The binder covers a mostly helical surface of neuroglobin from Symsagittifera roscoffensis, where a patch of methionine, leucine and valine is bordered by polar and charged side chains. The starting design, a 74-residue minibinder, lays its second helix across this patch and its third along one edge. All structures and binding outcomes here are computed predictions, not measurements.

Target sequence: MATLEAMQVSEEQQSLIMEDVQVLLPNYDDFVEDVLQQFMEENPETFQIFPWADASKTAKEMRSHPRFKSHAKSIGKVISDCLVDLNGVKKHEPKLSSLGAMHTKKKVPTELFGKLGGCILTQVVKRVSEAKWSEEKKEAWLKAYGIITVMVTE

Starting binder, the first running best: QMPAEELIRSVREFIKEFREQPGSEESKYQLLRYKAMVYKARRDSKVSPKKRKKLRKLLKKLQELARKILEKQQ

Structure prediction before any mutation:
Amino acid sequence: MATLEAMQVSEEQQSLIMEDVQVLLPNYDDFVEDVLQQFMEENPETFQIFPWADASKTAKEMRSHPRFKSHAKSIGKVISDCLVDLNGVKKHEPKLSSLGAMHTKKKVPTELFGKLGGCILTQVVKRVSEAKWSEEKKEAWLKAYGIITVMVTE
Amino acid sequence: QMPAEELIRSVREFIKEFREQPGSEESKYQLLRYKAMVYKARRDSKVSPKKRKKLRKLLKKLQELARKILEKQQ
């Protein structure tokens, strides 16, 4: 039902998203690592889905692992690629961009992508502050995440 | 906050430099920074209509460069 063509981000929505992106960029790697850590903490089945994860350790302990960091960087690359041109994503051959992301997520059930989006939202809100968060920003980020989800699933 | 005239000049310089080093990850993050600054400047009531129009044109150019970054990533 919702395709990339149907998921246009308005100029106002892009402005709201870019305001938050400016806050994220100085510590972007930490933002993405926080997202991945939260995702694994809230979804323990990820320890069996990610072949590098060690089920005898906590997600926090896994954070220092090189494969955790490289996976976080892969997630971060997909997010930033989508953010750089949210309305232009439909015009790119998604095979090349999503092929890199699909190598990391092909074993991830579709339900878990919804959970990852929730983690992204949580970490954005945490950094922007709840006092500056709004329903308009939430709507803008949910649309952006919908675009990101299409890029990583198909 | 960077004055709009200085921002316009800086974005133009970035576009020129991009053509020398297109498609780098560093270029992507700098593009995101300028895109954010341009959106902020467009909302600033102290920015003249002529400068706001220049910023809109520069935003379109930044969006064109974004597509080139995504096309070069393999």
């Amino acid at each position: 039902m919702a395709t990339l063509e149907a998921m246009q981000v308005s100029e106002e929505q892009q402005s709201l998203i870019m305001e938050d992106v400016q806050v994220l960029l100085p510590n972007y790697d930490d933002f993405v690592e926080d997202v991945l850590q939260q995702f694994m903490e809230e979804n323990p089945e990820t320890f069996q889905i990610f072949p590098w994860a060690d089920a005898s350790k906590t997600a926090k302990e896994m954070r220092s692992h090189p494969r955790f960091k490289s996976h976080a960087k892969s997630i971060g690359k997909v997010i930033s690629d989508c953010l750089v041109d949210l309305n232009g994503v439909k015009k790119h051959e998604p095979k090349l961009s999503s092929l890199g992301a699909m190598h990391t997520k092909k074993k991830v059930p579709t339900e878990l992508f919804g959970k990852l989006g929730g983690c992204i939202l949580t970490q954005v809100v945490k950094r922007v502050s709840e006092a500056k968060w709004s329903e308009e920003k939430k709507e803008a980020w949910l649309k952006a995440y919908g675009i990101i989800t299409v890029m990583v699933t198909e | 906050q960077m004055p709009a005239e200085e921002l316009i000049r800086s974005v133009r310089e970035f576009i020129k430099e991009f053509r020398e080093q297109p498609g780098s990850e560093e270029s992507k993050y700098q593009l995101l920074r300028y895109k954010a600054m341009v959106y902020k400047a467009r909302r600033d009531s102290k920015v003249s209509p002529k400068k706001r129009k220049k910023l809109r044109k520069l935003l379109k150019k930044l969006q064109e460069l974004a597509r080139k970054i995504l096309e070069k990533q393999q």

## Candidate 1: K35E

Q: In your opinion, does K35E push affinity up or down?

A: Far down, by prediction. Binder Lys35, on the second helix, rests against target Met18 and hydrogen-bonds to the backbone of target Val84. With glutamate, no reliable pose emerges, perhaps because it cannot donate that bond.

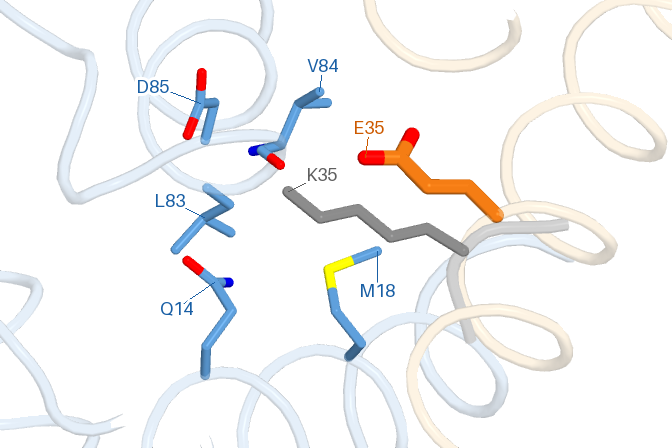
K35E near target Met18 and Val84, with the old side chain gray, the new one orange and target residues blue. Here and below, any dashes link polar atoms that lie close in one sampled model; the text follows the consensus of the predictions, so the two can differ.

## Candidate 2: R67S

Q: Is binding enhanced by R67S?

A: No, predicted binding is essentially unaltered. On the binder's third helix, Arg67 only grazes target Asp85 and His92. Serine hydrogen-bonds to that histidine without evident benefit, so arginine stays.

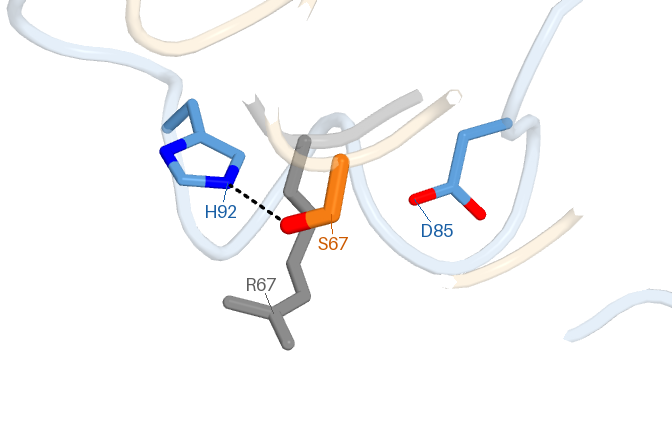
R67S beside target Asp85 and His92.

## Candidate 3: L32I/Q74R

Q: Before L32I/Q74R goes on an order sheet, does it hurt binding?

A: Yes, predicted binding suffers greatly. Binder Leu32 nestles among target Met18, Leu25, Leu83 and Val84, whereas isoleucine, branching nearer the backbone, keeps only Leu25 and Val84. Binder Tyr39 also loses its bond to target Glu11. The binder's last residue hardly meets the target either way, so L32I is the likelier cause, though unproven.

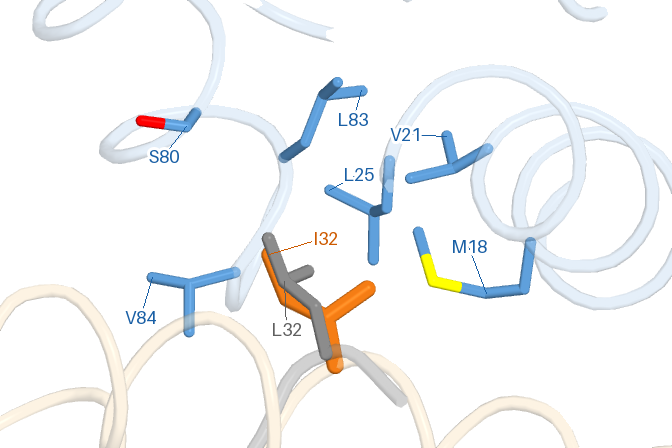
L32I among target Met18, Leu25, Leu83 and Val84.

## Candidate 4: A66M/L70T

Q: Which way would you say A66M/L70T moves affinity?

A: Down, in the model. On the third helix, methionine keeps alanine's contact with target Val84 but not Asp85. The smaller, polar threonine gives up leucine's packing against target Asp81, Val84 and His92. Either substitution could be responsible.

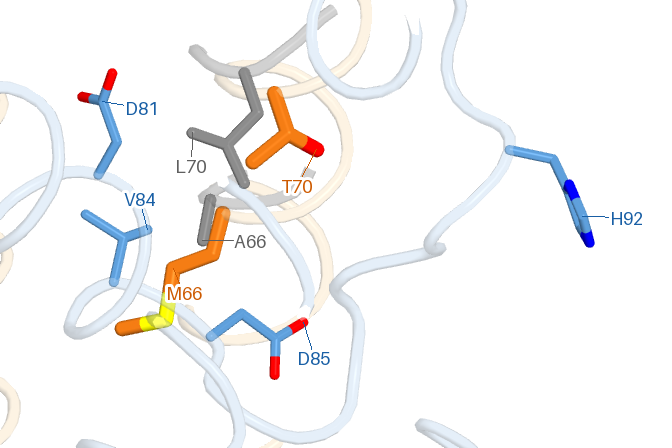
A66M/L70T with target Asp81, Val84, Asp85 and His92.

## Candidate 5: A36E

Q: Does A36E enhance binding?

A: No, predicted binding is sharply diminished. Binder Ala36 sits against target Met18 and Gln22, and with glutamate the binder cannot be placed with confidence. A long, charged side chain probably fits this spot poorly.

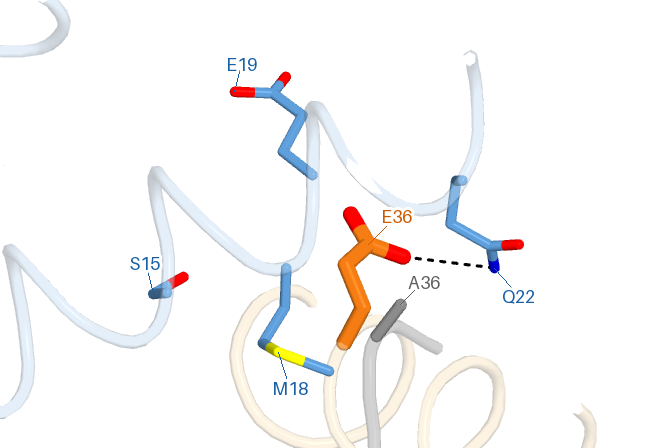
A36E near target Met18, Glu19 and Gln22.

## Candidate 6: R33F

Q: Before ordering, tell me: does R33F hurt binding?

A: Yes, modelled binding suffers badly. Binder Arg33, on the second helix, merely brushes target Leu25. Phenylalanine might seem a good partner for leucine, yet no dependable pose results, and the contacts do not explain why.

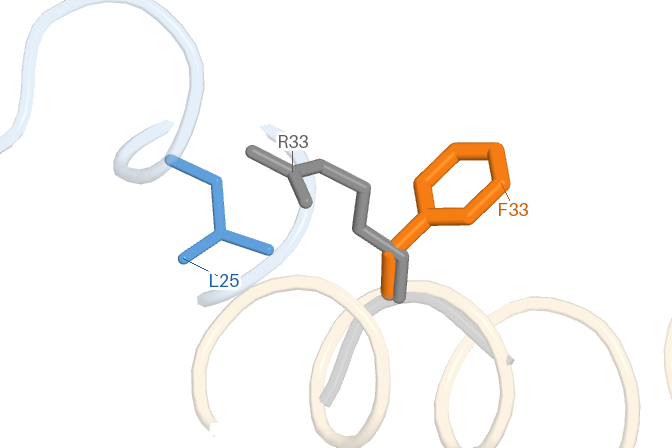
R33F beside target Leu25.

## Candidate 7: K28L/Q73Y

Q: Do you expect K28L/Q73Y to send affinity up or down?

A: Steeply down, as computed. Binder Lys28 forms a salt bridge with target Asp81 and a hydrogen bond with target Ser80, and leucine can make neither. Replacing binder Gln73 trades a hydrogen bond to target Lys77 for contact with target Lys95. Losing the lysine plausibly matters more, but it is not tested alone.

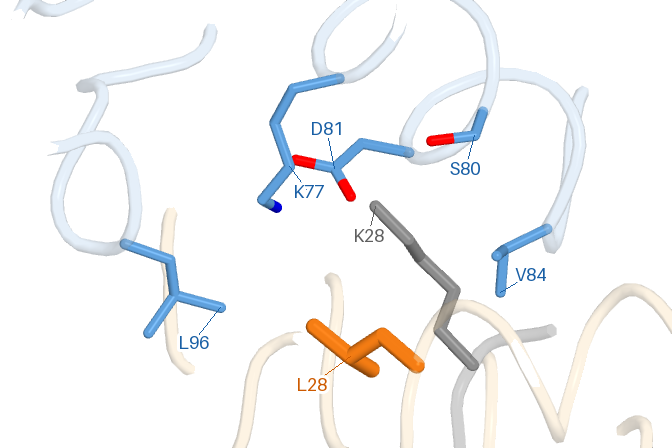
K28L facing target Lys77, Ser80, Asp81 and Val84.

## Candidate 8: R33E

Q: Is binding to the target enhanced by R33E?

A: Yes, predicted binding is enhanced, and this becomes the running best. Where arginine only skimmed target Leu25, binder Glu33 lies against it and hydrogen-bonds to target Gln22. Accepting a bond from that amide, which neither arginine nor phenylalanine is suited to, may be the advantage.

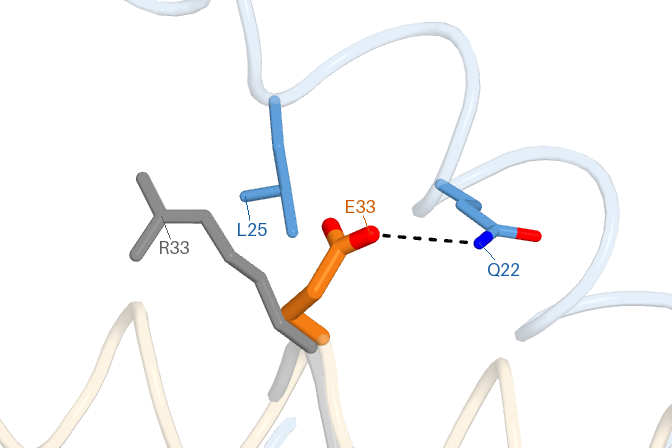
R33E with target Gln22 and Leu25.

## Candidate 9: Y29M/L31V

Q: Before Y29M/L31V is ordered, does it harm binding?

A: No, it is predicted to help, and it joins R33E in the running best. Binder Met29 retains tyrosine's contacts with target Tyr28 and Ser80, and binder Val31 retains leucine's with target Val84. Neighbouring binder Leu32 now also reaches target Val21. The slimmer side chains may let the helix settle better, though neither can be credited alone.

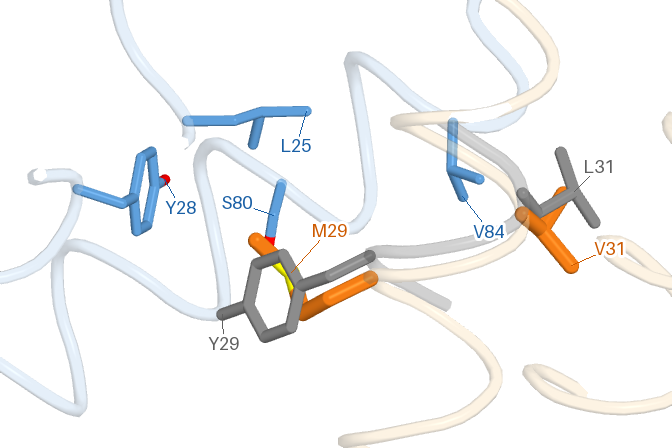
Y29M/L31V against target Tyr28, Ser80 and Val84.

## Candidate 10: R43K/Q73L

Q: What is your view of R43K/Q73L: affinity up or down?

A: Neither, the prediction suggests, so it is not kept. Binder Arg43 hydrogen-bonds to target Ser15, while lysine instead forms a salt bridge with target Glu19. Binder Leu73 loses glutamine's bond to target Lys77. These changes may offset each other or simply matter little.

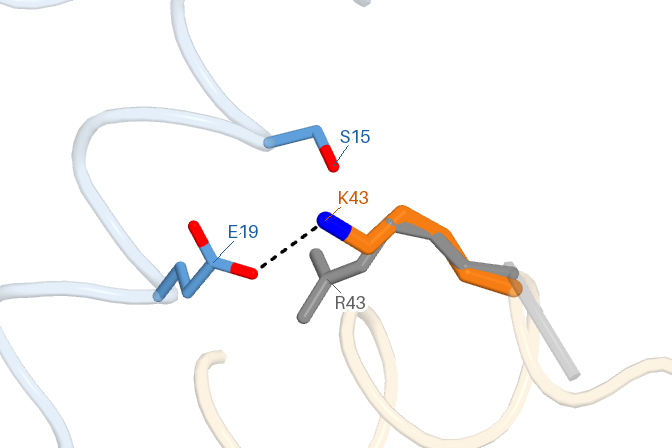
R43K near target Ser15 and Glu19.

## Candidate 11: A36V

Q: Does the A36V variant enhance binding?

A: No, computed binding is about the same, and alanine stays. Binder Val36 keeps contact with target Met18 and Gln22 and adds Val21, while binder Leu70 loses target Val84. A compact nonpolar side chain apparently fits where glutamate does not.

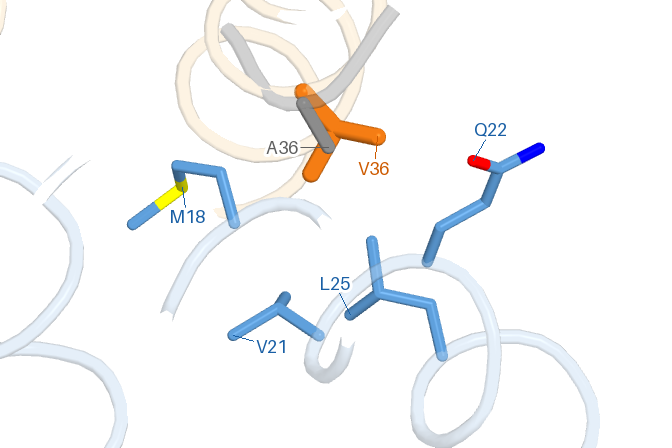
A36V among target Met18, Val21 and Gln22.

## Candidate 12: A36V/R67H

Q: If A36V/R67H goes on the order sheet, does binding suffer?

A: No, it is predicted to be essentially neutral and is not adopted. Valine again reaches target Val21. In the running best, binder Arg67 forms a salt bridge with target Asp85; histidine instead hydrogen-bonds to target Asp85 and His92 and touches Lys91. Added contacts need not bring improvement.

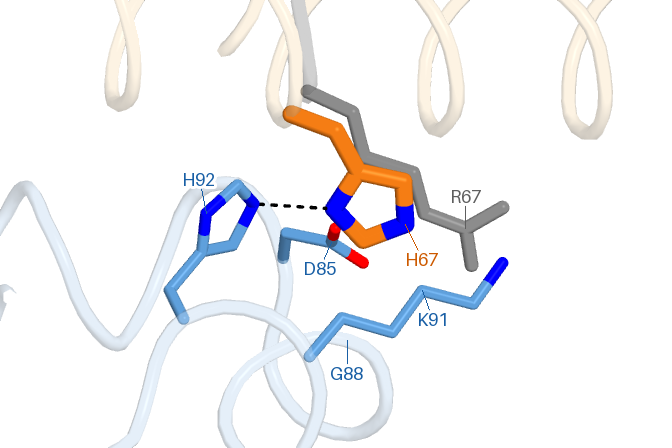
R67H with target Asp85, Lys91 and His92.

## Candidate 13: E71K

Q: Would you guess that E71K raises or lowers affinity?

A: Neither, it seems from the model, so glutamate stays. Binder Glu71, on the third helix, scarcely reaches target His92, and lysine makes no lasting contact. The position is probably too peripheral for its charge to matter.

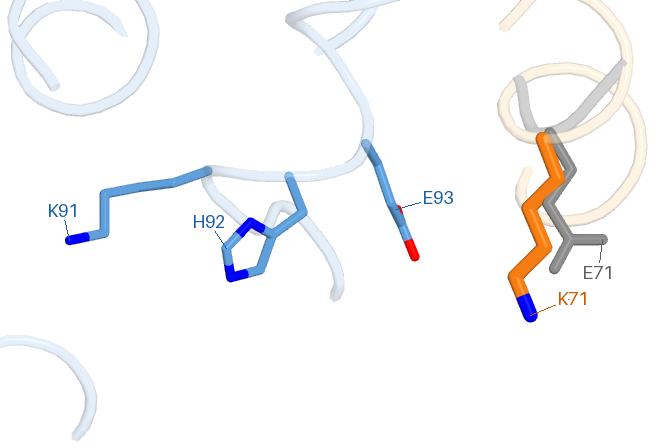
E71K near target Lys91, His92 and Glu93.

## Candidate 14: Q73L

Q: Is binding enhanced by Q73L alone?

A: No, predicted binding hardly changes, and the running best stands. Leucine cannot make binder Gln73's hydrogen bond to target Lys77, so that bond appears dispensable.

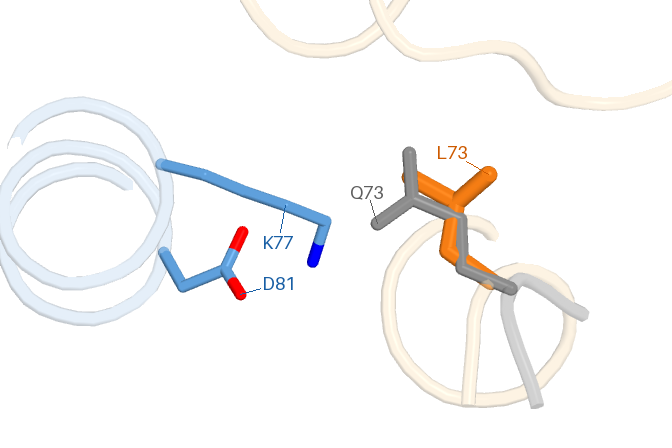
Q73L near target Lys77 and Asp81.

## Candidate 15: L32F/A66G

Q: Ahead of any order, does L32F/A66G hurt binding?

A: Yes, predicted binding suffers severely, leaving no trustworthy pose. Binder Leu32 fills the target's hydrophobic patch, and binder Ala66 touches target Val84. Phenylalanine may be too bulky, and glycine may loosen the third helix, but the effects cannot be separated.

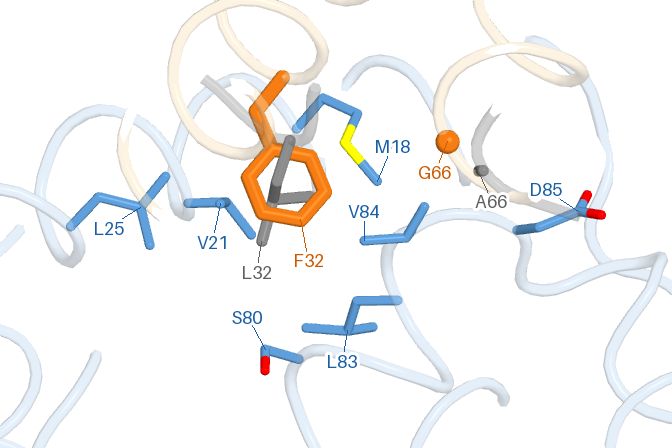
L32F/A66G with target Met18, Val21, Leu25, Leu83 and Val84.

## Candidate 16: A36E

Q: On the present running best, do you think A36E moves affinity up or down?

A: Far down again, by prediction. Alanine's fit against target Met18 and Gln22 gives way to an uncertain pose, so the substitutions carried forward do not make glutamate tolerable.

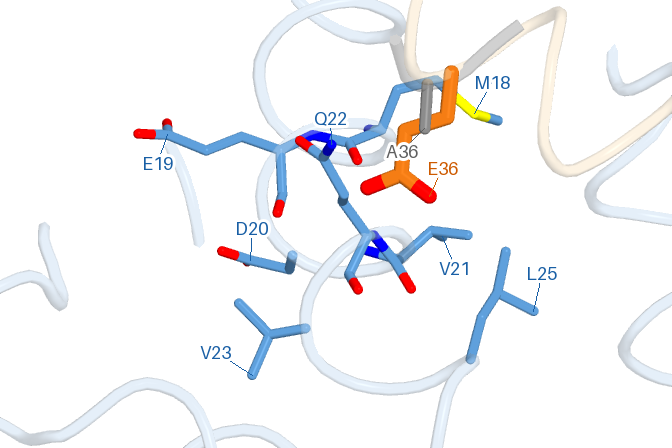
A36E laid onto the earlier design's pose, near target Met18, Glu19 and Gln22.

## Candidate 17: R52K

Q: Does R52K enhance binding to the target?

A: No, modelled binding is essentially unaltered, and arginine stays. This third-helix substitution preserves the charge, and neither side chain holds a contact with the target.

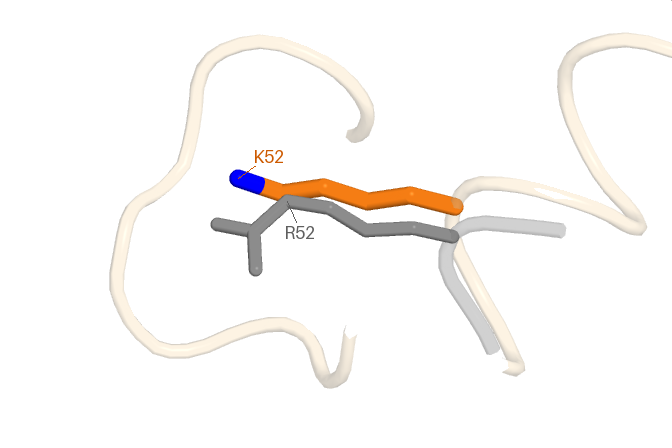
R52K, with no target residue close enough to draw.

## Candidate 18: Y39R/R43F

Q: Before Y39R/R43F joins an order, does it damage binding?

A: Yes, predicted binding suffers heavily. Binder Tyr39 lies against target Gln14, Ser15 and Met18 and hydrogen-bonds to target Glu11 and Gln14, while binder Arg43 bonds to target Ser15. With both replaced, no convincing pose remains. Losing the tyrosine's flat ring may be the greater cost, though the pair leaves that open.

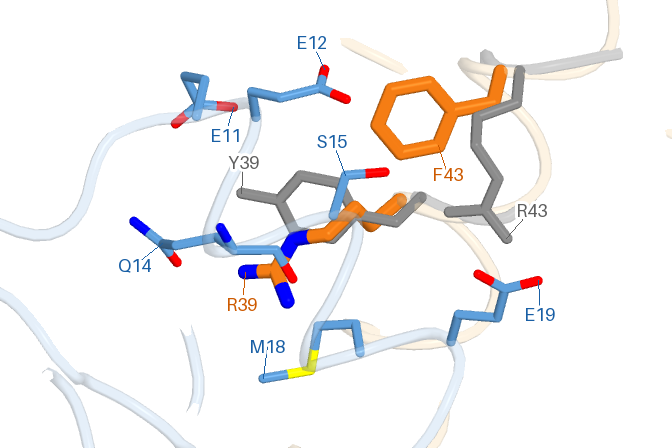
Y39R/R43F laid onto the earlier design's pose, near target Glu11, Gln14, Ser15 and Met18.

## What this target wants

The overall best design carries Y29M/L31V/R33E and is predicted to bind far better than the start.

Final sequence: QMPAEELIRSVREFIKEFREQPGSEESKMQVLEYKAMVYKARRDSKVSPKKRKKLRKLLKKLQELARKILEKQQ

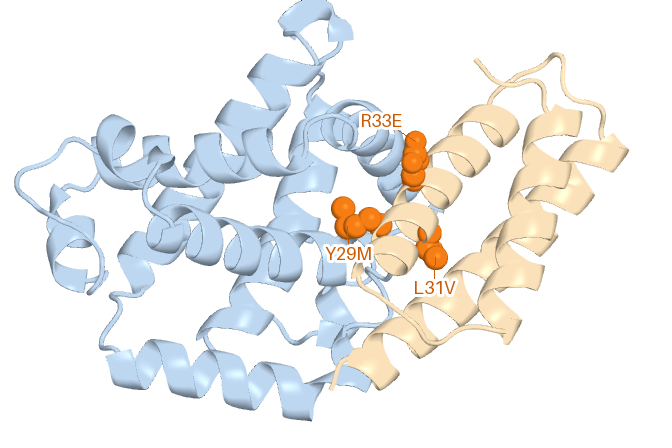
The final complex, with the target pale blue, the binder pale orange and the Y29M/L31V/R33E side chains as orange spheres.

The predictions favor an interface carried by the binder's second helix, with leucine at 32 in the hydrophobic patch and a small nonpolar residue, alanine or valine, at 36. Beside these they favor glutamate at 33, against target Leu25, and the binder pair Met29 and Val31. Binder Glu33's hydrogen bond to target Gln22 is absent from the final model, so its role is uncertain.

Around this core, the predictions favor keeping the binder's hydrogen-bond donor Lys35. Binder Lys28, Tyr39 and Leu70 also look worth keeping, for a salt bridge, a hydrogen-bonding ring and nonpolar packing respectively, although their evidence, like that for Leu32, comes from paired substitutions. Binder positions 52, 67, 71 and 73 each tolerate a change. The clearest things to avoid are glutamate at 35 or 36 and phenylalanine at 33, and reshaping Leu32 is probably unwise too.